# Interface changes in a nanobody designed against a Streptomycetaceae immunity protein

The binder covers a largely helical surface near the C-terminus of its target, a contact-dependent growth inhibition system immunity protein from Streptomycetaceae. This surface mixes aliphatic side chains with charged and polar ones. Structures and binding effects here are model predictions, and experiments might show otherwise.

Target sequence: MASPDGRPTRLVATAHALRRRPIGELTVEDMRLLIGQDVGLPQLLPLALNVLRDNPMAEGDMYEGDLLAAVLTRSPAVWATPSGLGPELRAIVSELTDLPPGLQQKVERFLTS

Starting nanobody (VHH) sequence: QVQLQESGGGLVQAGGSLRLSCAASGRTSIIIAIGWFRQAPGKEREFVAAILRRLGSTKYVDSVKGRFTISRDNSKNTVYLEMNSLKPEDTAVYYCGALTPDGTSLYEPSDYGYWGQGTQVTVSS

Predicted structure:
Amino acid sequence: MASPDGRPTRLVATAHALRRRPIGELTVEDMRLLIGQDVGLPQLLPLALNVLRDNPMAEGDMYEGDLLAAVLTRSPAVWATPSGLGPELRAIVSELTDLPPGLQQKVERFLTS
Amino acid sequence: QVQLQESGGGLVQAGGSLRLSCAASGRTSIIIAIGWFRQAPGKEREFVAAILRRLGSTKYVDSVKGRFTISRDNSKNTVYLEMNSLKPEDTAVYYCGALTPDGTSLYEPSDYGYWGQGTQVTVSS
Repeated sequence: MASPDGRPTRLVATAHALRRRPIGELTVEDMRLLIGQDVGLPQLLPLALNVLRDNPMAEGDMYEGDLLAAVLTRSPAVWATPSGLGPELRAIVSELTDLPPGLQQKVERFLTS
Repeated sequence: QVQLQESGGGLVQAGGSLRLSCAASGRTSIIIAIGWFRQAPGKEREFVAAILRRLGSTKYVDSVKGRFTISRDNSKNTVYLEMNSLKPEDTAVYYCGALTPDGTSLYEPSDYGYWGQGTQVTVSS
């Protein structure tokens, strides 16, 4: 995404810089940011799901569960790809209870769509 | 890995009520949702209602909203379909199915991995 004068926005510049880093060095916040912008999904979603399997409420810089929220709100086409990622995410979130209302709504929408 | 058994079907007059049960056993932890479907002779199996195992969220086909209620008792691994104000067009074999992580849609019978044997519901005028 570029500003009206053609220069990259800070979000776009930050996402570009993070894409140059080795994937093994990415933090939860790095993944939250990039996934939320649909950047690097084939490489990042498996890593994010590994994190979420161990801690579904993993927190970047915004709030508890913000990584899960970024993952859950991808378009349905992302999960339609025969990658095994859809089944894995469904398995992870189907066990969750006692979620904050906004996150619960996203899980419900994901599981009932 | 999952076994489902329906019960509670029968013959009832229009306007009457029935309560169907779907008892799940085996590896019930892999169940995302239980769905009720029905199949009239010569027709395809169609969605009626579904409930998420853990969260308890429900979905219904429009033609049964306000008349049917799906609920669960997790302590018994059992899902219920309370059917009120029954009509002759509700006559069908009712099946419960289990949606597992490999399935995507609550509404599509082909996405359900496990099924019960079915229970007949007949609504006479």

Numbering is sequential along each chain and follows no antibody scheme. In the binder's CDR1, Ile32 rests on target Arg90, Ser94 and Leu111. CDR2 spans the target from Ser94 to Thr112, meeting the acidic Glu95 and Glu108, while CDR3 reaches target Pro87, Arg90, Ala91 and Thr112. Each round changes only binder residues and is compared with the baseline, the best design up to that point.

## Round 1: Ser29 to Tyr, Arg53 to Asn, Pro101 to Phe

With these changes, the modelled complex seems far more loosely bound. In the baseline, Ser29 grazes target Glu95, binder Arg53 forms a salt bridge with that glutamate, and binder Pro101 lies against target Pro87 and Ala91. The variant cannot be placed reliably. Losing the charge pair or crowding the helix with phenylalanine could each be responsible.

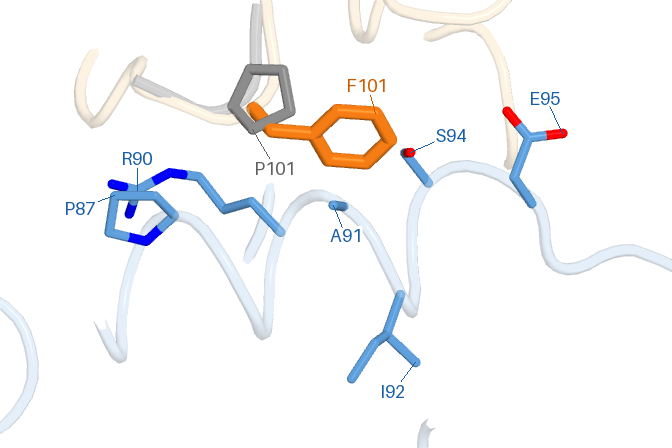
Pro101 to Phe on the baseline pose, with the old side chain gray, the new one orange, and target residues including Pro87, Arg90 and Ala91 blue. Dashes in these pictures mark polar contacts in a single prediction; the text counts only contacts that most of the models share.

## Round 2: Arg54 to Asn, Ser57 to Leu, Gly103 to Pro

This variant is predicted to be much less able to bind the target. No dependable pose emerges, and each change threatens a polar contact. Asparagine cannot replace the salt bridge from Arg54 to target Glu95, leucine lacks the hydroxyl that bonds to target Glu108, and proline may distort the backbone that bonds to target Arg90.

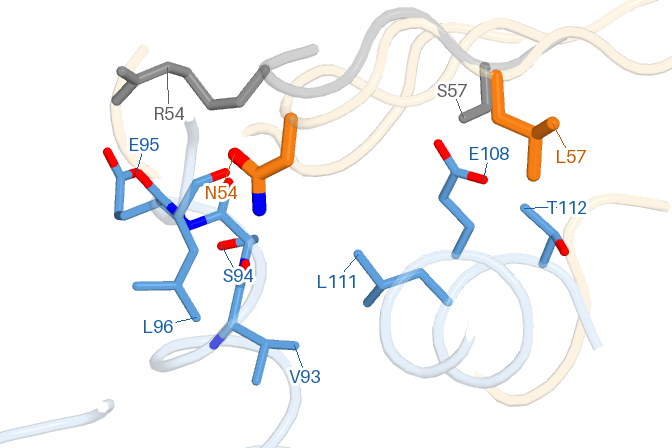
Arg54 to Asn and Ser57 to Leu on the baseline pose, near target Glu95 and Glu108.

## Round 3: Lys59 to Met, Pro101 to Arg, Asp102 to Glu

Compared with the baseline, this binder shows a large loss of predicted affinity. Originally, Lys59 leans on target Thr112, the binder's Pro101 backbone bonds to target Arg90, and binder Asp102 skims target Pro87 and Arg90. The new arrangement is uncertain, but an arginine introduced beside target Arg90 plausibly adds both bulk and repulsion.

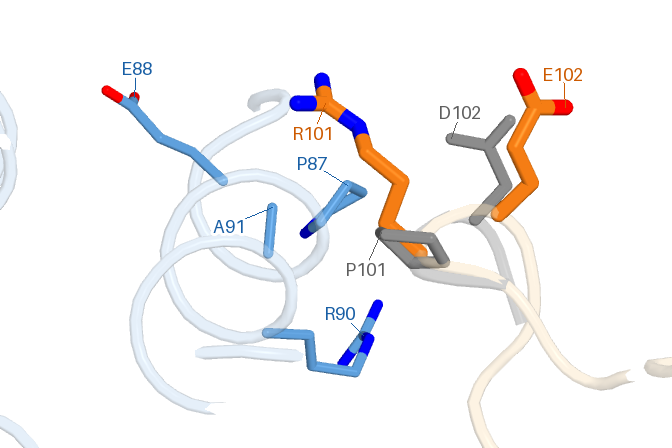
Pro101 to Arg and Asp102 to Glu on the baseline pose, near target Pro87 and Arg90.

## Round 4: Leu52 to Ala, Tyr107 to Val

With this pair, the computed complex appears much more loosely bound. Binder Leu52 ordinarily covers target Leu111 and Thr112, and binder Tyr107 hydrogen-bonds to that threonine's backbone. Shortening both probably leaves this patch unsupported, and the variant has no well-defined binding mode.

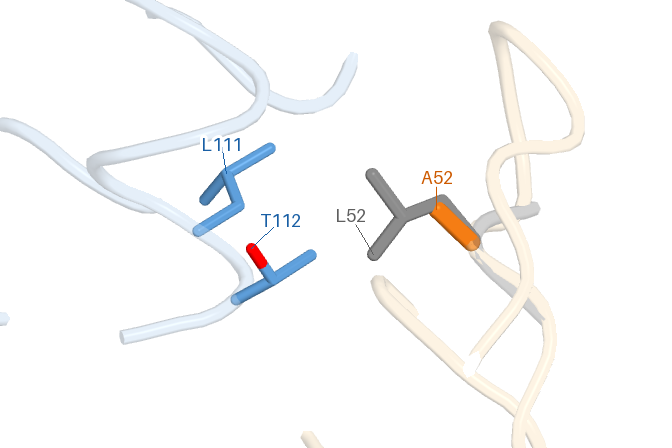
Leu52 to Ala on the baseline pose, beside target Leu111 and Thr112.

## Round 5: Leu55 to Phe, Pro101 to Phe, Asp102 to Gly

These changes are expected to leave the nanobody far less able to bind. In the baseline, Leu55 fits against target Gln104 and Val107, and binder Pro101 against target Pro87 and Ala91. The new contacts are unresolved. The aromatic rings may be too large, and replacing a proline while adding a glycine may loosen CDR3.

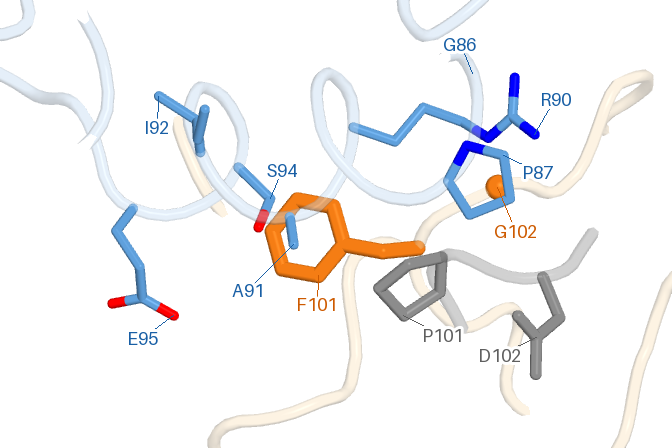
Pro101 to Phe and Asp102 to Gly on the baseline pose, near target Pro87, Arg90 and Ala91.

## Round 6: Ser29 to Thr, Ser57 to Asn, Pro101 to Lys

Relative to the baseline, predicted affinity falls sharply. The binder gives up the Ser57 hydroxyl that bonds to target Glu108 and trades its compact proline for a flexible cation near target Arg90. Either could explain why no convincing pose is found.

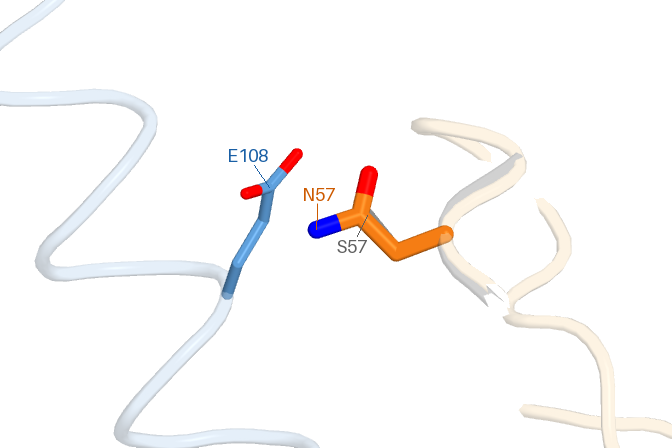
Ser57 to Asn on the baseline pose, beside target Glu108.

## Round 7: Ser29 to Thr, Leu52 to Phe, Tyr107 to Gln

With these changes, the modelled complex seems far less tightly held. Its geometry is uncertain. Phenylalanine may fit poorly where leucine meets target Leu111 and Thr112, and glutamine may fall short of the backbone that tyrosine reaches.

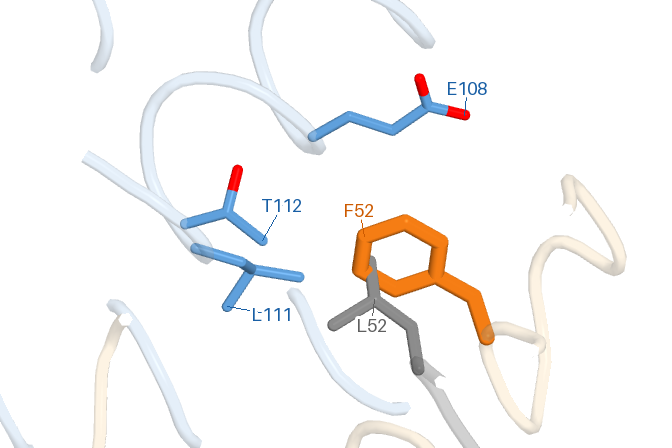
Leu52 to Phe beside target Glu108, Leu111 and Thr112.

## Round 8: Ser29 to Gly, Leu52 to Val

This variant is predicted to bind much less readily. It lacks a reliable pose even though valine preserves hydrophobic character. Since binder Ser29 only brushes target Glu95, the likelier cause is reduced reach toward target Leu111 and Thr112, although glycine could also unsettle CDR1. The starting design remains the baseline.

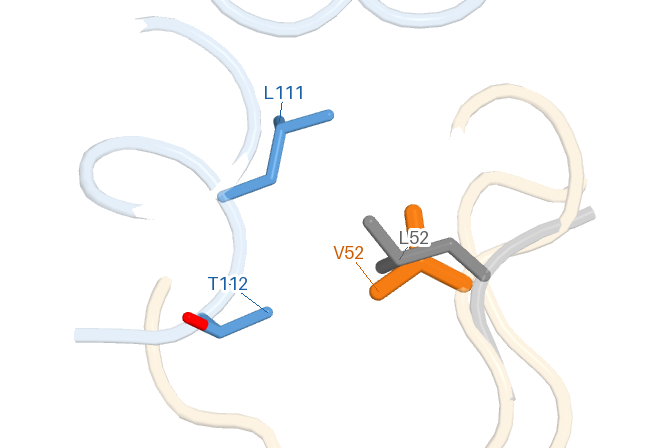
Leu52 to Val on the baseline pose, beside target Leu111 and Thr112.

## Round 9: Arg54 to Lys, Thr104 to Lys

Compared with the baseline, this binder shows a gain in predicted affinity. Lys54 keeps the packing against target Ser94, Glu95 and Thr97, although the salt bridge is absent from this model. Binder Thr104 scarcely reaches target Arg90, whereas its lysine replacement hydrogen-bonds to the backbone of target Ala80. That longer reach may account for the gain, but neither change is tested alone. Both are carried forward.

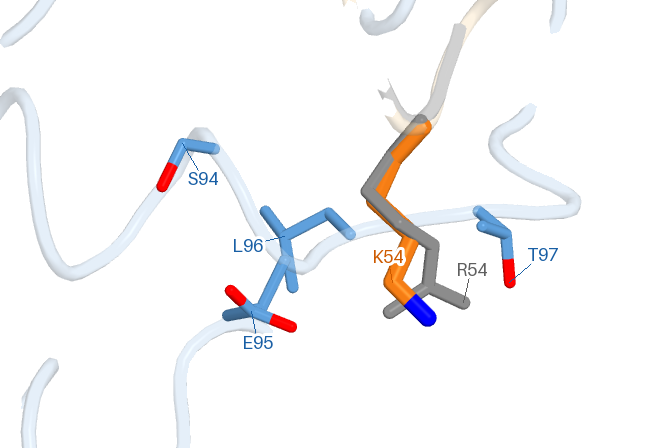
Arg54 to Lys beside target Ser94, Glu95 and Thr97.

## Round 10: Ser29 to Thr, Leu52 to Phe, Lys59 to Met

With this combination, the computed complex seems much more loosely bound. Binder Leu52 and Lys59 both contact target Thr112 in the baseline, so altering them together may spoil the fit there. The variant's placement is too uncertain to confirm this, and the round 9 design is kept.

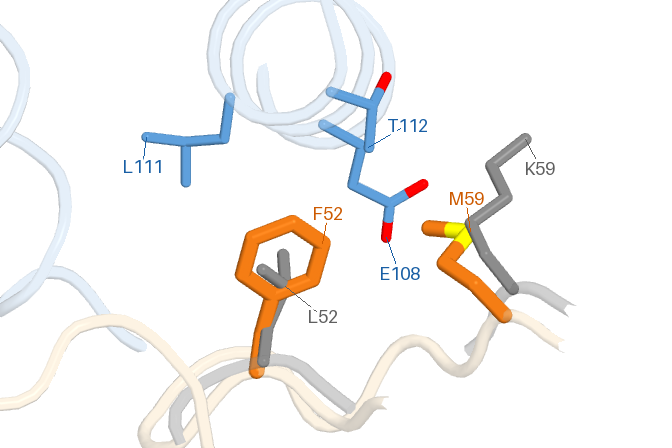
Leu52 to Phe and Lys59 to Met beside target Glu108, Leu111 and Thr112.

## Round 11: Ser57 to Thr, Lys104 to Arg, Gly113 to Ala

These changes are expected to leave the nanobody better able to bind. Thr57 retains a hydroxyl, along with the hydrogen bond and packing at target Glu108. Binder Arg104 bonds to the backbone of target Pro76 in place of Ala80 and lies against target Ala80 and Arg90, despite the latter's like charge. Binder Ala113, like the glycine before it, makes no lasting contact, and binder Ile32 loses its contact with target Leu111. Arginine's broader packing may help, though the contributions cannot be separated. All three changes enter the baseline.

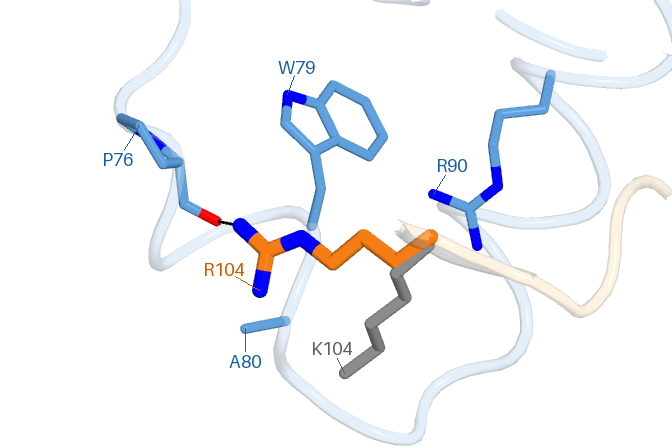
Lys104 to Arg among target Pro76, Trp79, Ala80 and Arg90.

## Round 12: Ile34 to Val, Lys54 to Met, Asp111 to Ser

Against the baseline, this binder gains predicted affinity. Met54 covers target Ser94, Glu95 and Thr97 as lysine does, but gives up a salt bridge to Glu95 that lysine makes in the current baseline. This suggests that a long side chain matters more here than charge. Binder positions 34 and 111 have no persistent target contact before or after, so the contacts do not explain the gain. All three changes are retained.

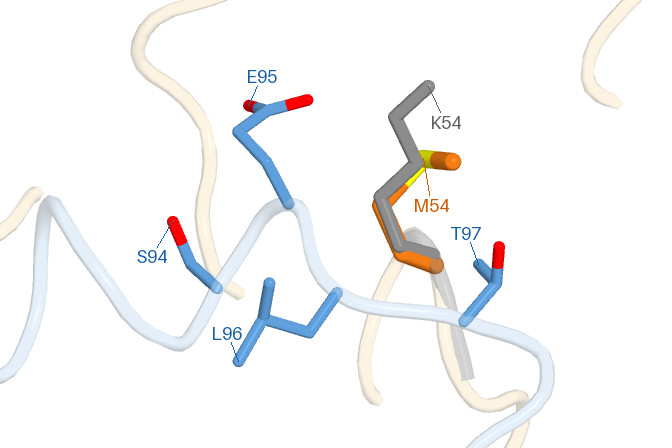
Lys54 to Met beside target Ser94, Glu95 and Thr97.

## Round 13: Leu55 to Phe, Arg104 to Leu

With this pair, the modelled complex appears far more loosely bound. In the current baseline, Arg104 rests on target Ala80 and bonds to its backbone; leucine cannot make that bond and only skims the surface. Binder Phe55 still meets target Gln104 and Val107, but binder Met54 shifts from target Glu95 and Thr97 toward Val93, Leu96 and Val107, and binder Ile32 leaves target Ser94. The lost bond, the rearrangement or both may be costly. Neither change is kept.

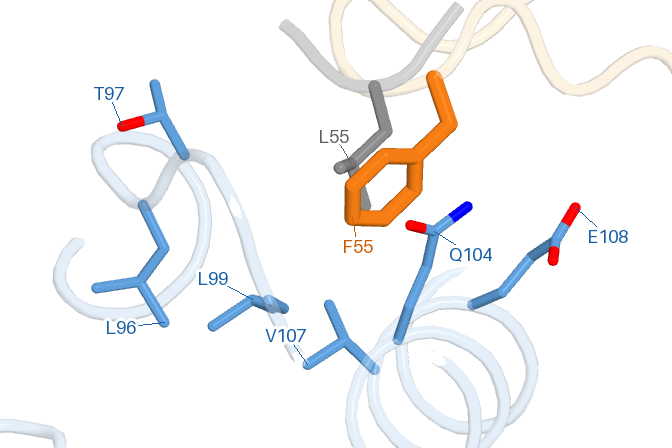
Leu55 to Phe among target Leu96, Leu99, Gln104 and Val107.

## Round 14: Met54 to Lys, Thr57 to Ser, Asp102 to Lys

This variant is predicted to be far less capable of binding. It has no trustworthy pose. Binder Lys54 and Ser57 coexist in the round 9 design, so suspicion falls on Asp102 to Lys, although the background differs. The aspartate contacts the target only lightly, yet reversing its charge next to target Arg90 could be repulsive.

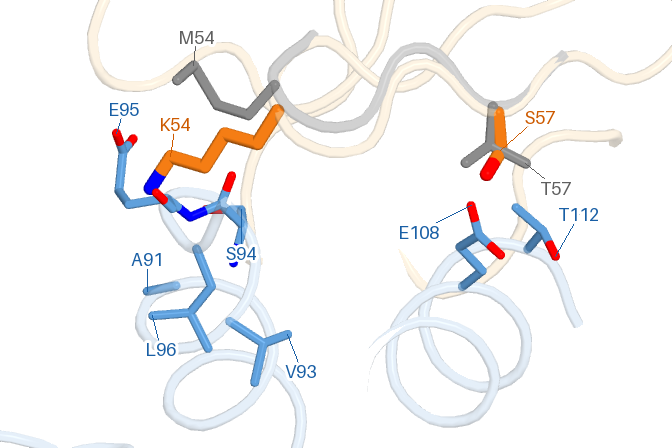
Met54 to Lys and Thr57 to Ser on the baseline pose, near target Ser94, Glu95 and Glu108.

## Round 15: Ile32 to Val, Leu55 to Met, Tyr107 to Leu

Compared with the baseline, this binder shows a large loss of computed affinity. Val32 keeps target Ser94 but no longer reaches Arg90. Binder Leu107 loses tyrosine's hydrogen bond and packing at target Thr112, from which binder Lys59 also withdraws. Binder Met55 adds contacts with target Leu96 and Leu99, and binder Pro101 settles against target Arg90, but this extra packing apparently fails to compensate.

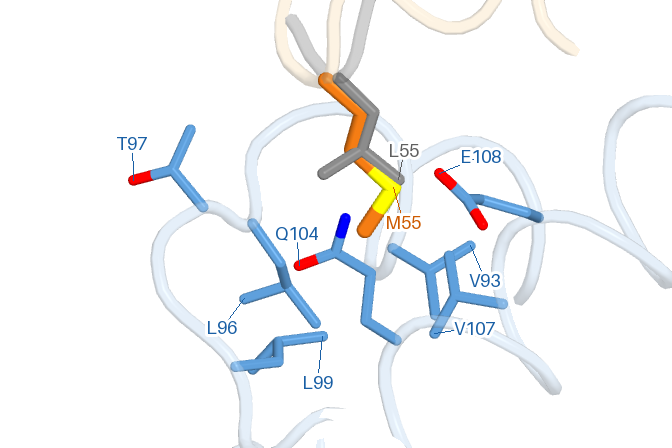
Leu55 to Met among target Leu96, Leu99, Gln104 and Val107.

## Round 16: Ile32 to Leu, Leu52 to Phe

With these changes, the predicted complex is much more loosely bound. As with every other replacement of binder Leu52, no clear pose results, suggesting a strict shape requirement at target Leu111 and Thr112. Altered branching at binder position 32, against target Arg90 and Ser94, may contribute.

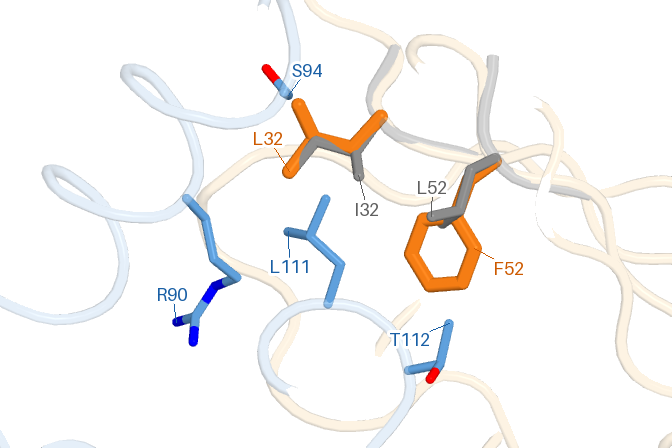
Leu52 to Phe and Ile32 to Leu on the baseline pose, near target Arg90, Ser94, Leu111 and Thr112.

## Round 17: Arg53 to Tyr, Pro101 to Leu, Asp102 to Glu

This variant is expected to be much less able to bind. Its contacts cannot be assigned reliably. Tyrosine removes the charge paired with target Glu95, and leucine probably reproduces neither proline's backbone constraint nor its fit against target Pro87 and Ala91. The baseline is unchanged.

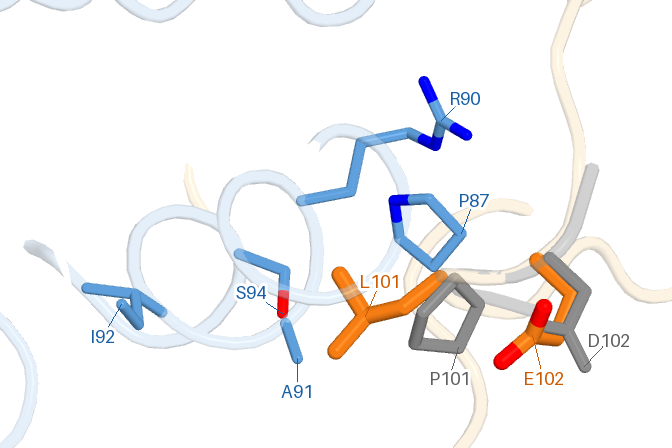
Pro101 to Leu and Asp102 to Glu on the baseline pose, near target Pro87, Arg90 and Ala91.

## The resulting design and the target's preferences

The best design is that of round 12, which is predicted to bind far better than the start. Its net changes are Ile34 to Val, Arg54 to Met, Ser57 to Thr, Thr104 to Arg, Asp111 to Ser and Gly113 to Ala.

Final sequence: QVQLQESGGGLVQAGGSLRLSCAASGRTSIIIAVGWFRQAPGKEREFVAAILRMLGTTKYVDSVKGRFTISRDNSKNTVYLEMNSLKPEDTAVYYCGALTPDGRSLYEPSSYAYWGQGTQVTVSS

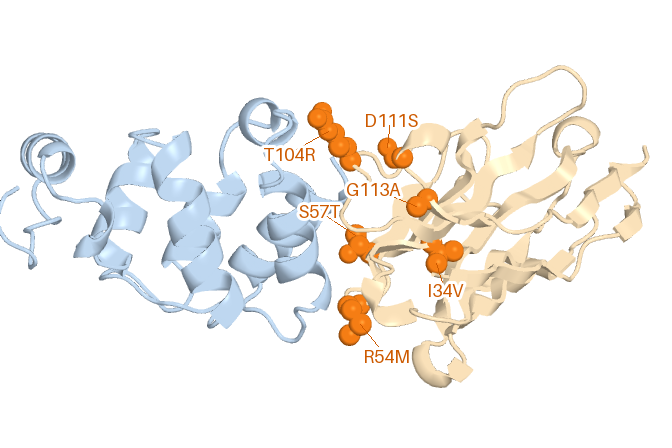
The whole final complex, with the target pale blue, the binder pale orange and side chains that differ from the start as orange spheres.

Because changes always come in groups, preferences at single positions are inferences. In the binder's CDR2, the predictions favor leucine at 52 against target Leu111 and Thr112, arginine at 53 for target Glu95, and a long, flexible side chain such as methionine at 54. They also favor leucine at 55 against target Gln104 and Val107, and a small hydroxyl-bearing residue at 57 for target Glu108.

Around target Arg90, they favor keeping binder Ile32, Pro101 and Gly103, with a long hydrogen-bond donor at 104 to reach the target backbone near Ala80. Binder Lys59, Leu106 and Tyr107 complete the interface at target Thr112. The predictions disfavor combinations that resize binder Leu52, replace Pro101, place positive charge at 101 or 102, or remove the polar contacts made by binder positions 53, 57, 104 and 107.